The target was the DUF4258 domain-containing protein from Gemmataceae, with the sequence MAQFLWIDWNQAKLAMHHLSTDEVEFAWEHRRDVAEWDEPEPGVESYGRVPNGRWVKIIWRHNGLGDEDLVFVITAYHVPVPPGRINH
The starting binder, a nanobody numbered here sequentially from its first residue, was QVQLQESGGGLVQAGGSLRLSCAASGRTDSINIMGWFRQAPGKEREFVAAIILNNGKTYDADSVKGRFAISRDNAKNTVYLQMNSLKPEDTAVYYCAAKAIYPDGDSVTDEVYWGQGTQVTVSS

Folding the sequences together gives this model.
């Protein structure tokens, strides 16, 4: 089961986008990953629904020390639809 | 920017106990996770235990689960590894590690800092 690292910085980023940590954790747990990169730092782009059904985009990375599954959310915000597999 | 000092290593009989300490100094406000790794001669460094400093959640390697316990004293910027029921295969140099997170605009950088290690020797 994933654990989330919340610090003042990433909580403030969510608050700017009118999202709670609970909403983002829910969306992350039901997410679809669409991109991953290593530069300038590792990151994953994912999309999931919050409990009210709205889509959110989540930028995150693994941030553990050792083998533990620790998730660091860099930012998240509402989007109208995820890119890619929609409307083709 | 972060220095780590381990202490508490030594020689102990099998079945005995030791408590390791790791004190952090420098820019400790950026440290989010602290933990312990160990390296036995001829082996790769392996994870032992970690603790998330802001909520106290701990993680242990399977090989030490139930025998070792990591804890923290945030007022002293120090973490501890309580090692019980020690076995000869626990013999290793134990390294403290700390992971700091540095936000920079829309991105983040993280750094891992290491102590110099403390020897633990468990005799039969």
């Amino acid at each position: 089961m994933a654990q989330f690292l919340w610090i003042d910085w990433n909580q403030a980023k969510l608050a700017m986008h009118h999202l709670s940590t609970d909403e983002v954790e829910f969306a992350w747990e039901h997410r679809r990953d669409v991109a991953e990169w290593d530069e300038p730092e590792p990151g994953v782009e994912s999309y999931g629904r919050v409990p009210n059904g709205r889509w959110v985009k989540i930028i995150w990375r693994h941030n553990g020390l050792g083998d533990e599954d620790l998730v660091f959310v860099i930012t998240a915000y509402h989007v109208p639809v995820p890119p890619g597999r929609i409307n083709h | 920017q972060v220095q780590l000092q381990e202490s508490g290593g030594g020689l102990v009989q099998a079945g005995g106990s030791l408590r390791l300490s790791c004190a952090a100094s420098g820019r400790t406000d950026s440290i989010n996770i602290m933990g312990w790794f160990r390296q036995a001669p001829g082996k790769e460094r392996e994870f032992v235990a970690a603790i998330i400093l802001n909520n106290g959640k701990t993680y242990d390697a399977d090989s030490v689960k139930g025998r070792f316990a990591i804890s923290r004293d945030n007022a002293k910027n120090t973490v501890y590894l309580q090692m019980n029921s020690l076995k000869p295969e626990d013999t290793a140099v134990y390294y403290c590690a700390a992971k700091a997170i540095y936000p920079d605009g829309d991105s983040v950088t993280d750094e891992v800092y290491w102590g110099q290690g403390t020897q633990v020797t468990v005799s039969s």
Every structure and every outcome described below is a computed prediction of how the two proteins meet, not a laboratory measurement.

Given the G35P mutation in CDR1, the binder was predicted to bind the target no differently from the starting design, which remained the current lead. G35 had made only marginal contact with the target's L65, a loop residue, whereas P35 packed against it. Binder residues I33, F47 and A97 lost their own contacts with L65 in the same model. The new contact may therefore have replaced old ones rather than added to them.

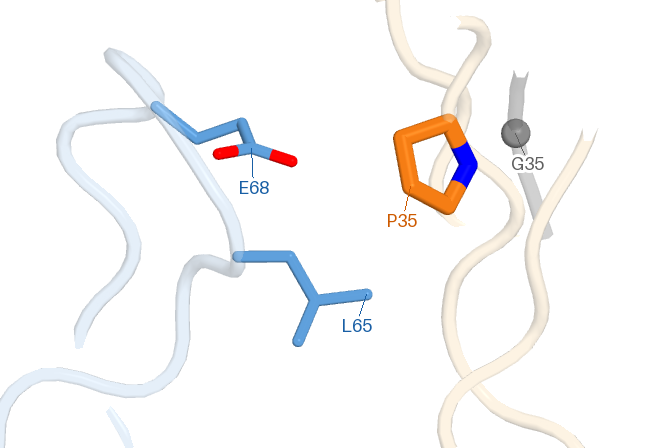
Close-up of G35P, with the old side chain in gray, the new one in orange and the target's L65 and E68 in blue. In every panel, a dashed line is a polar contact in that particular model; the text goes by what most predictions agree on, which may be fewer bonds.

G35N (CDR1), K99L and D106N (both CDR3) on the target: a probable wash, so the current lead was unchanged. N35 packed on the target's L65 and hydrogen-bonded to its E68. K99 had packed on N63 and hydrogen-bonded to the backbone of G64, while L99 packed on L65 instead. D106 had formed a salt bridge with the target's K13, and the uncharged N106 could not. Gains and losses may have offset one another, but the three effects cannot be separated.

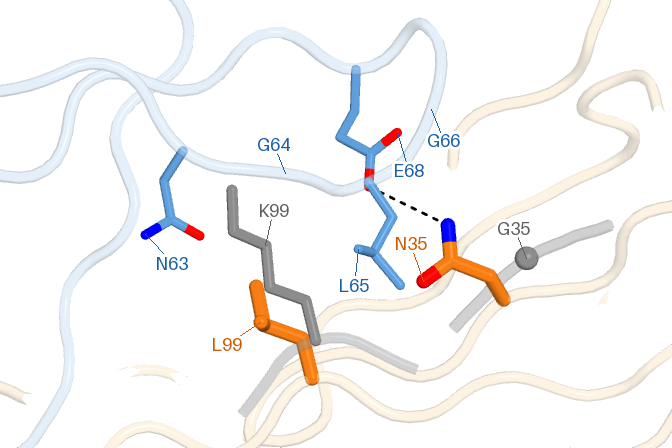
Close-up of G35N and K99L near the target's N63, G64, L65, G66 and E68.

For the triple mutant G105R, V108R and V112L, all in CDR3, the predicted affinity flag was down, and the current lead stayed as it was. In the lead, V108 packed on the target's W9, R61 and F72, and its backbone hydrogen-bonded to R61. V112 packed on L65, and G105 lay at the edge of W9. The model could not place the mutated residues with confidence. Two added positive charges near the target's R61 and K13 may have been unfavorable, though this mutant does not show which mutation mattered.

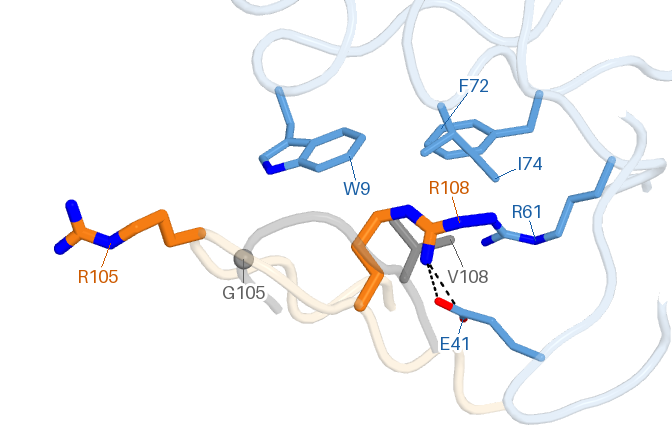
Close-up of G105R and V108R near the target's W9, E41, R61, F72 and I74.

With A50P in CDR2, the binder was expected to bind the target about as well as the current lead, which was kept. A50 had only grazed the target's L65 and E68. P50 packed on E68, while the binder's F47 lost its contact with L65. One modest contact was exchanged for another, which may be why the prediction hardly moved.

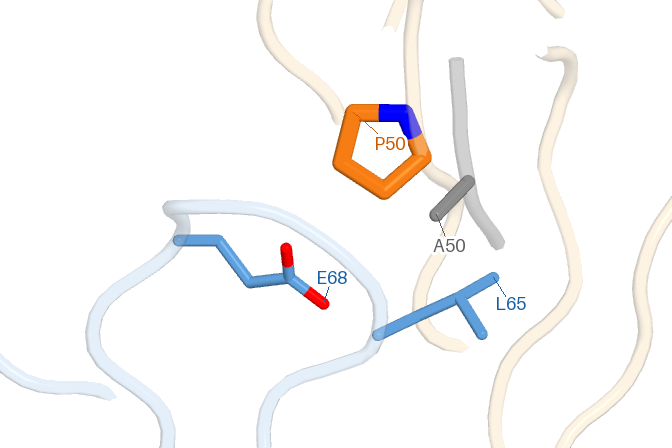
Close-up of A50P near the target's L65 and E68.

V108R on the target, this time as a single mutation: probable severe impairment, and the current lead was retained. V108 sat in CDR3 against the target's W9, R61 and F72, with its backbone hydrogen-bonded to R61. No reliable placement was obtained for R108. A likely reason is that arginine brought a positive charge close to the target's own R61 and into a largely apolar group of side chains.

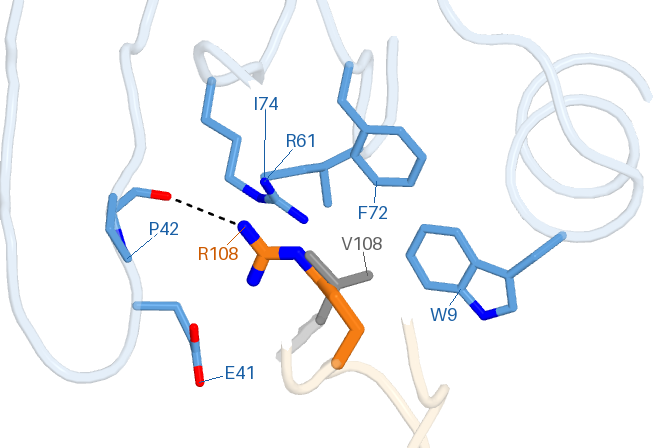
Close-up of V108R near the target's W9, E41, P42, R61, F72 and I74.

For the K99R mutant, the predicted affinity flag was up, and the mutation was carried forward into a new current lead. This CDR3 residue kept its role: R99, like K99, packed on the target's N63 and hydrogen-bonded to the backbone of G64. Elsewhere, binder residues I52, I101 and V108 gained contacts with the target's Q3, N63 and I74 respectively, while F47 lost L65 and G66, and N54 lost its hydrogen bond to the backbone of W6. The contacts of residue 99 itself do not explain the gain.

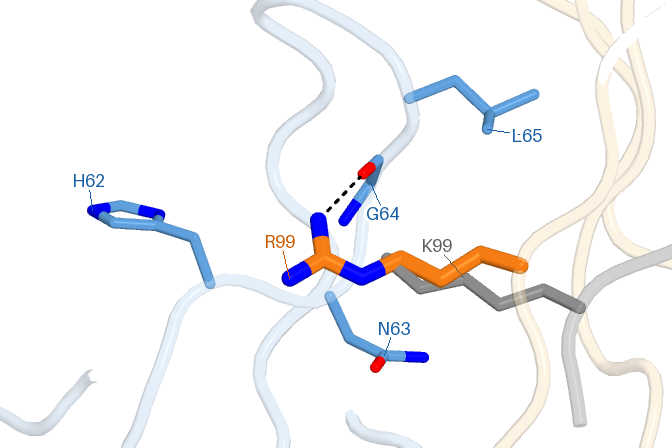
Close-up of K99R near the target's H62, N63, G64 and L65.

When the current lead was given R99P, it was predicted to bind the target far worse, and R99 was kept. R99 had packed on the target's N63 and hydrogen-bonded to the backbone of G64. Proline has neither the length nor the charged, hydrogen-bonding group of arginine, so the loss of those contacts probably contributed. The model offered no dependable position for P99.

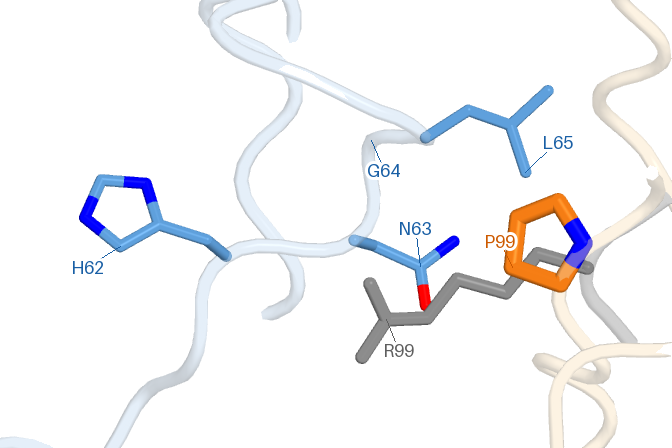
Close-up of R99P, laid onto the earlier design's pose, near the target's H62, N63, G64 and L65.

I52V and Y59L (both CDR2) with S107G (CDR3) on the target: probable severe impairment, leaving the current lead in place. I52 had packed on the target's Q3 and L70, but the shorter V52 only brushed L5 and L70. Y59 had packed on E68, whereas L59 moved to Q3 and D67. Residue 107 stayed at the margin of W9 throughout. Contacts made by the binder's I101, V108 and T109 also disappeared. The smaller side chains in CDR2 may have weakened the packing, but the three mutations were not tested apart.

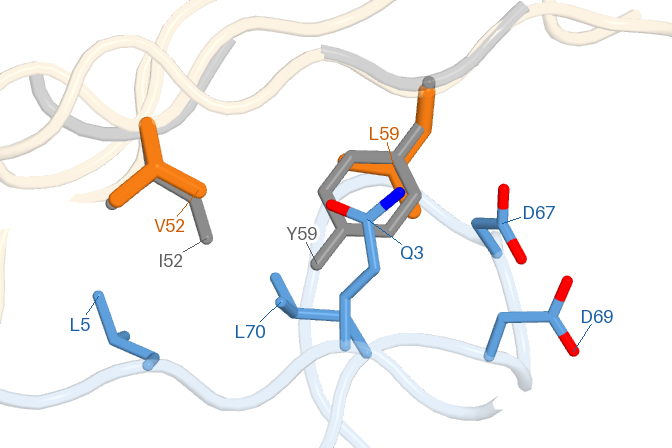
Close-up of I52V and Y59L, with the old binder laid onto the new pose, near the target's Q3, L5, D67, D69 and L70.

For the I101R mutant, the predicted affinity flag was sharply down, and the current lead was unchanged. I101, in CDR3, had packed on the target's N63 and F72. R101 could not be positioned with any certainty. Replacing an apolar side chain with a charged one beside F72, and near the target's R61, was probably unfavorable.

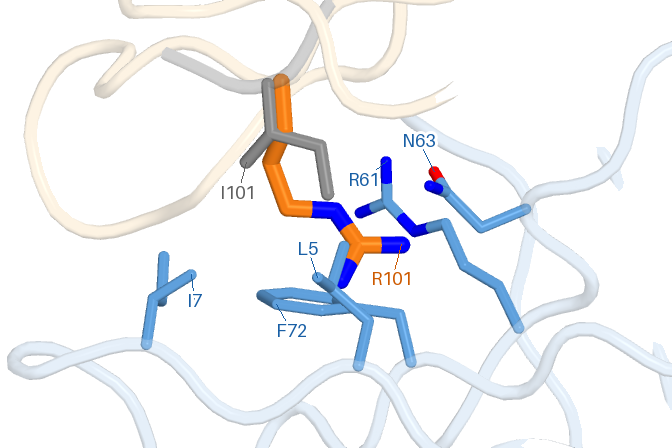
Close-up of I101R, laid onto the earlier design's pose, near the target's L5, I7, R61, N63 and F72.

Given P103F, the binder was predicted to bind the target far worse than the current lead, which therefore kept its proline. P103 had packed on the target's W9, a helix residue, from CDR3. Phenylalanine is also apolar and could in principle stack with tryptophan, yet its modelled placement was not trustworthy. Its greater bulk may have been the difficulty.

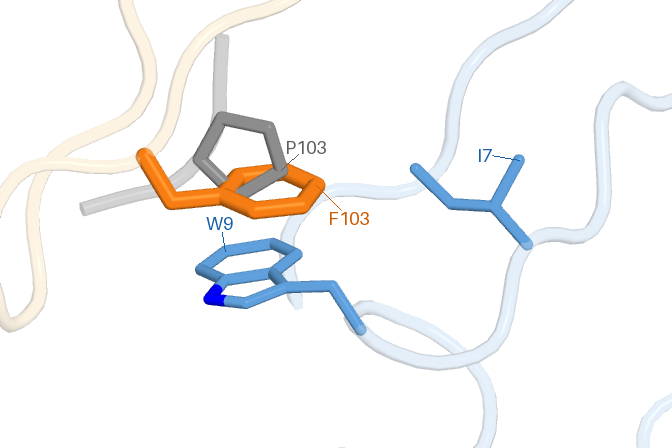
Close-up of P103F near the target's I7 and W9.

I33F on the target: probable severe impairment, and the current lead stood. I33, in CDR1, had packed on the target's L65, E68 and L70, linking its loop to a neighboring strand. The model settled on no clear position for F33. Both side chains are hydrophobic, so the larger size of phenylalanine is the likelier problem.

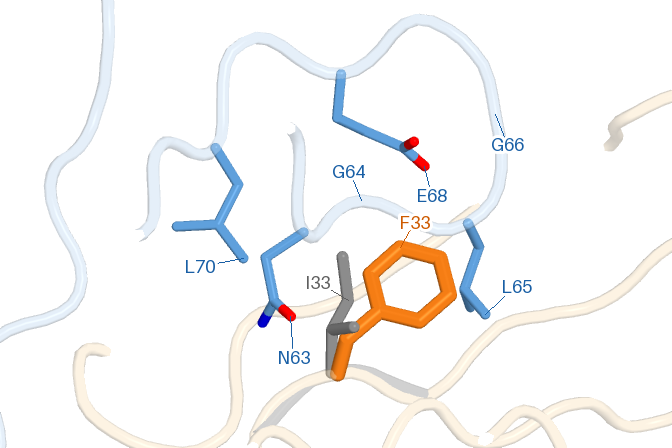
Close-up of I33F, laid onto the earlier design's pose, near the target's N63, G64, L65, G66, E68 and L70.

For the I33L mutant, the predicted affinity flag was sharply down, and I33 remained in the current lead. Leucine has the same number of carbons as isoleucine but a different shape. L33 packed on the target's G64 and L65 and gave up E68 and L70. The binder's I52 and I101 also lost contacts with Q3 and N63, while Y59 gained one with Q3. The change in side-chain shape may have been enough to disturb the fit.

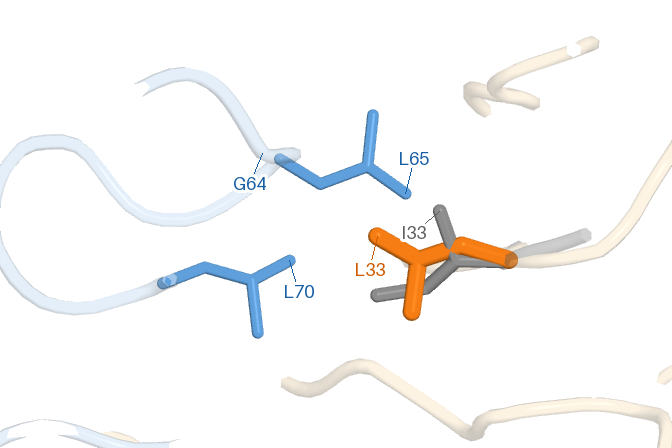
Close-up of I33L, with the old binder laid onto the new pose, near the target's G64, L65 and L70.

With D106S in CDR3, the binder was expected to bind the target no differently, and the current lead was not replaced. In this lead, the backbone of D106 hydrogen-bonded to the target's K13. S106 made only slight contact with W9 and K13, and the binder's V108 no longer packed on I74. The D106 contact with K13 seems to have contributed little to the prediction.

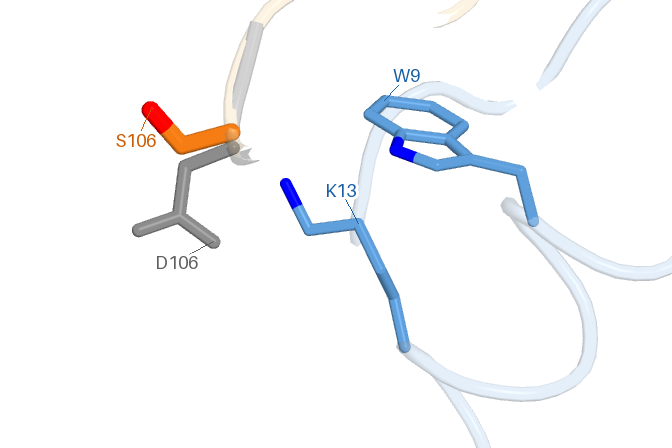
Close-up of D106S near the target's W9 and K13.

N32Y (CDR1), S107T and V108F (both CDR3) on the target: probable improvement, and all three were carried forward into a new current lead. N32 had packed only on the target's L5. Y32 packed on L5, N63 and L70 and hydrogen-bonded to both the side chain and the backbone of N63. V108 had touched W9, F72 and I74, and F108 held these while also packing on R61, although the backbone hydrogen bond to R61 was lost. T107, like S107, was peripheral to W9. The larger aromatic side chains at 32 and 108 plausibly helped, but the gain belongs to the set.

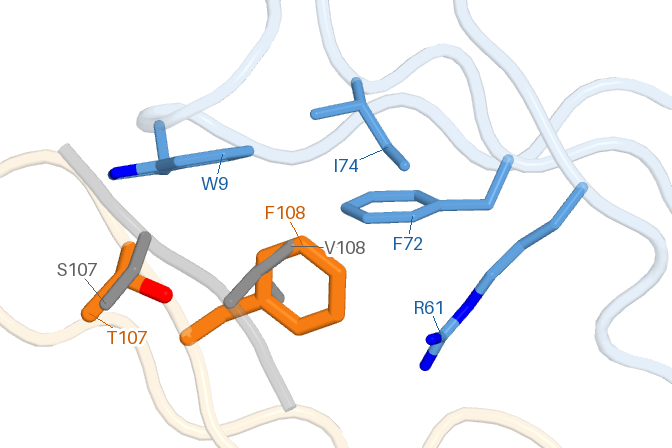
Close-up of S107T and V108F near the target's W9, R61, F72 and I74.

For the G35M mutant, the predicted affinity flag was sharply down, and the current lead kept its glycine. G35, in CDR1, had lain at the edge of the target's L65. The model left M35 without a well-defined position. Methionine is much larger than glycine, so crowding is a reasonable inference.

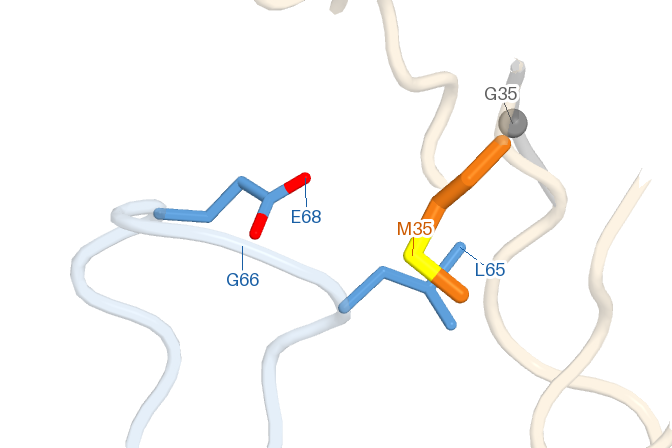
Close-up of G35M, laid onto the earlier design's pose, near the target's L65, G66 and E68.

Given N54F in CDR2, the binder was predicted to bind the target better, and the mutation was carried forward into a new current lead. N54 had made only passing contact with the target's W6. F54 packed on L5, a strand residue. Exchanging a polar side chain for an apolar aromatic one beside leucine probably accounts for at least part of the gain.

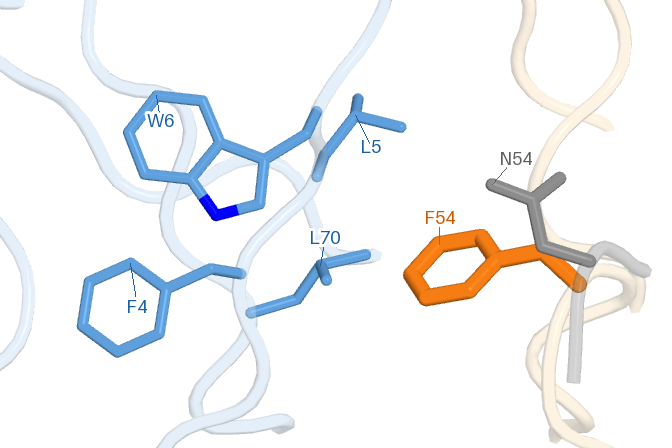
Close-up of N54F near the target's F4, L5, W6 and L70.

D110T on the target: a probable wash, with the current lead retained. D110, in CDR3, had packed on the target's R61, formed a salt bridge with it and hydrogen-bonded to N63. T110 carries no charge and only skimmed both residues. The contacts do not explain why so visible a loss left the prediction level.

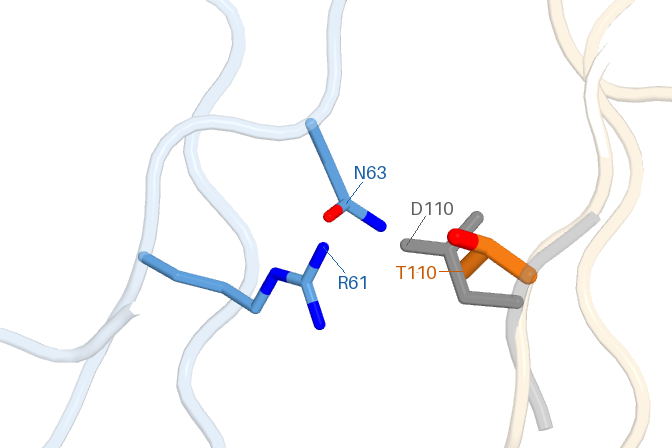
Close-up of D110T near the target's R61 and N63.

For R99P, now made in the newer lead, the predicted affinity flag was sharply down, and R99 was kept. R99 had packed on the target's N63 and hydrogen-bonded to the backbone of G64, despite lying close to the like-charged R61. P99 packed on L65 instead. The binder's Y32 also lost its packing and hydrogen bonds at N63 and turned to I7. Losing arginine's polar contacts probably mattered, and the new apolar ones did not compensate.

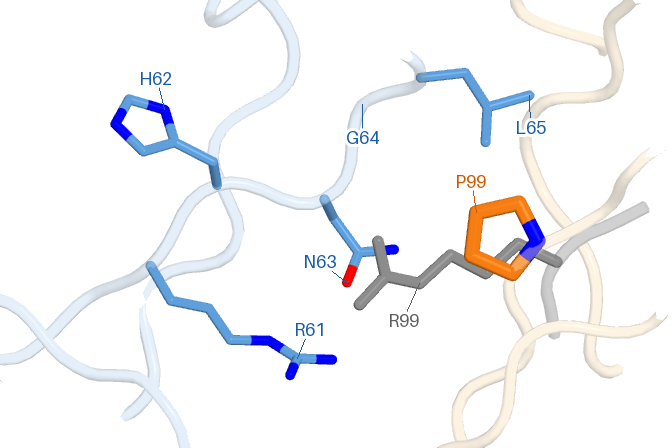
Close-up of R99P near the target's R61, H62, N63, G64 and L65.

With G105K in CDR3, the binder was expected to bind the target no better and no worse, so the current lead was unchanged. The backbone of residue 105 hydrogen-bonded to the target's W9 both before and after the mutation. Because that contact does not depend on the side chain, its survival may explain the level result.

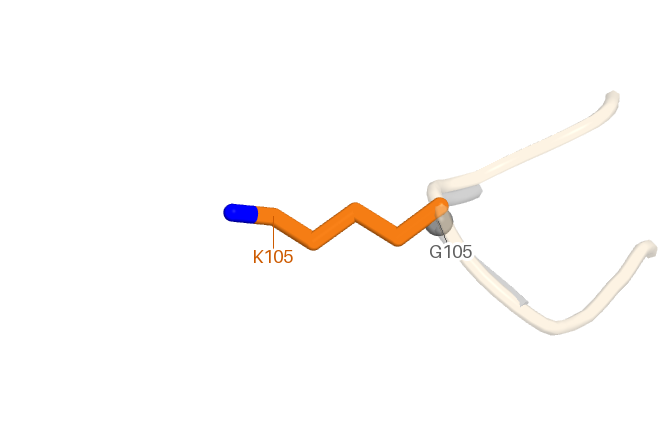
Close-up of G105K, with no target residue close enough to be drawn.

The best design overall was the lead that carried N32Y, N54F, K99R, S107T and V108F, predicted to bind far better than the starting binder, with the sequence QVQLQESGGGLVQAGGSLRLSCAASGRTDSIYIMGWFRQAPGKEREFVAAIILFNGKTYDADSVKGRFAISRDNAKNTVYLQMNSLKPEDTAVYYCAARAIYPDGDTFTDEVYWGQGTQVTVSS

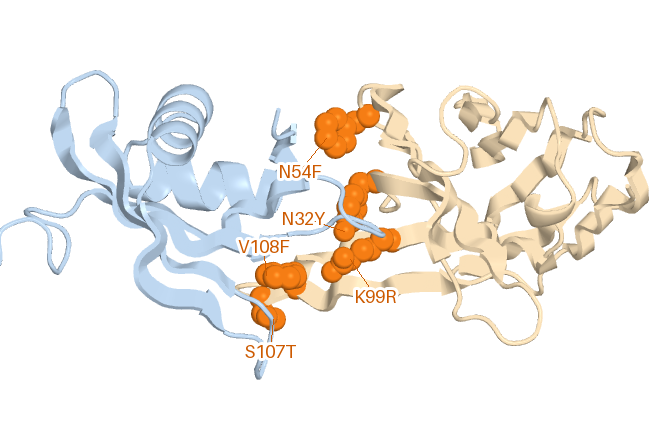
The whole final complex, with the target in pale blue, the binder in pale orange and the side chains that differ from the start as orange spheres.

Taken together, the predictions favor a binder that covers the target's apolar strand residues L5, L70, F72 and I74, together with W9, and that also engages the loop from N63 to E68. Position 54 favored an aromatic, apolar side chain against L5, the clearest single gain in CDR2. Aromatic residues at 32 and 108 were favored as part of a set that included S107T, so their separate shares remain unknown. At 108, arginine was predicted to be harmful by itself, which argues against positive charge beside R61.

Position 33 favored isoleucine, since both leucine and phenylalanine were predicted to be much worse. Position 101 favored an apolar residue over arginine, and position 103 favored proline over phenylalanine. Position 35 tolerated proline, and asparagine within a triple mutant, but not methionine, which suggests limited room there. The CDR2 pair I52 and Y59 is best left alone, although their replacements were tested only together and alongside S107G.

At 99, arginine was favored over lysine, and proline was strongly disfavored in two different leads. Leucine was neutral within a triple mutant, so a positive charge there may be helpful rather than essential. The polar contacts of D106 with K13 and of D110 with R61 and N63 appeared dispensable, as replacing either residue alone left the prediction level. Positions 50 and 105 accepted single changes without a predicted gain. The predictions therefore favor well-fitted apolar and aromatic contacts over added charge, and advise against bulky residues at 35, 33 and 103 and against proline at 99.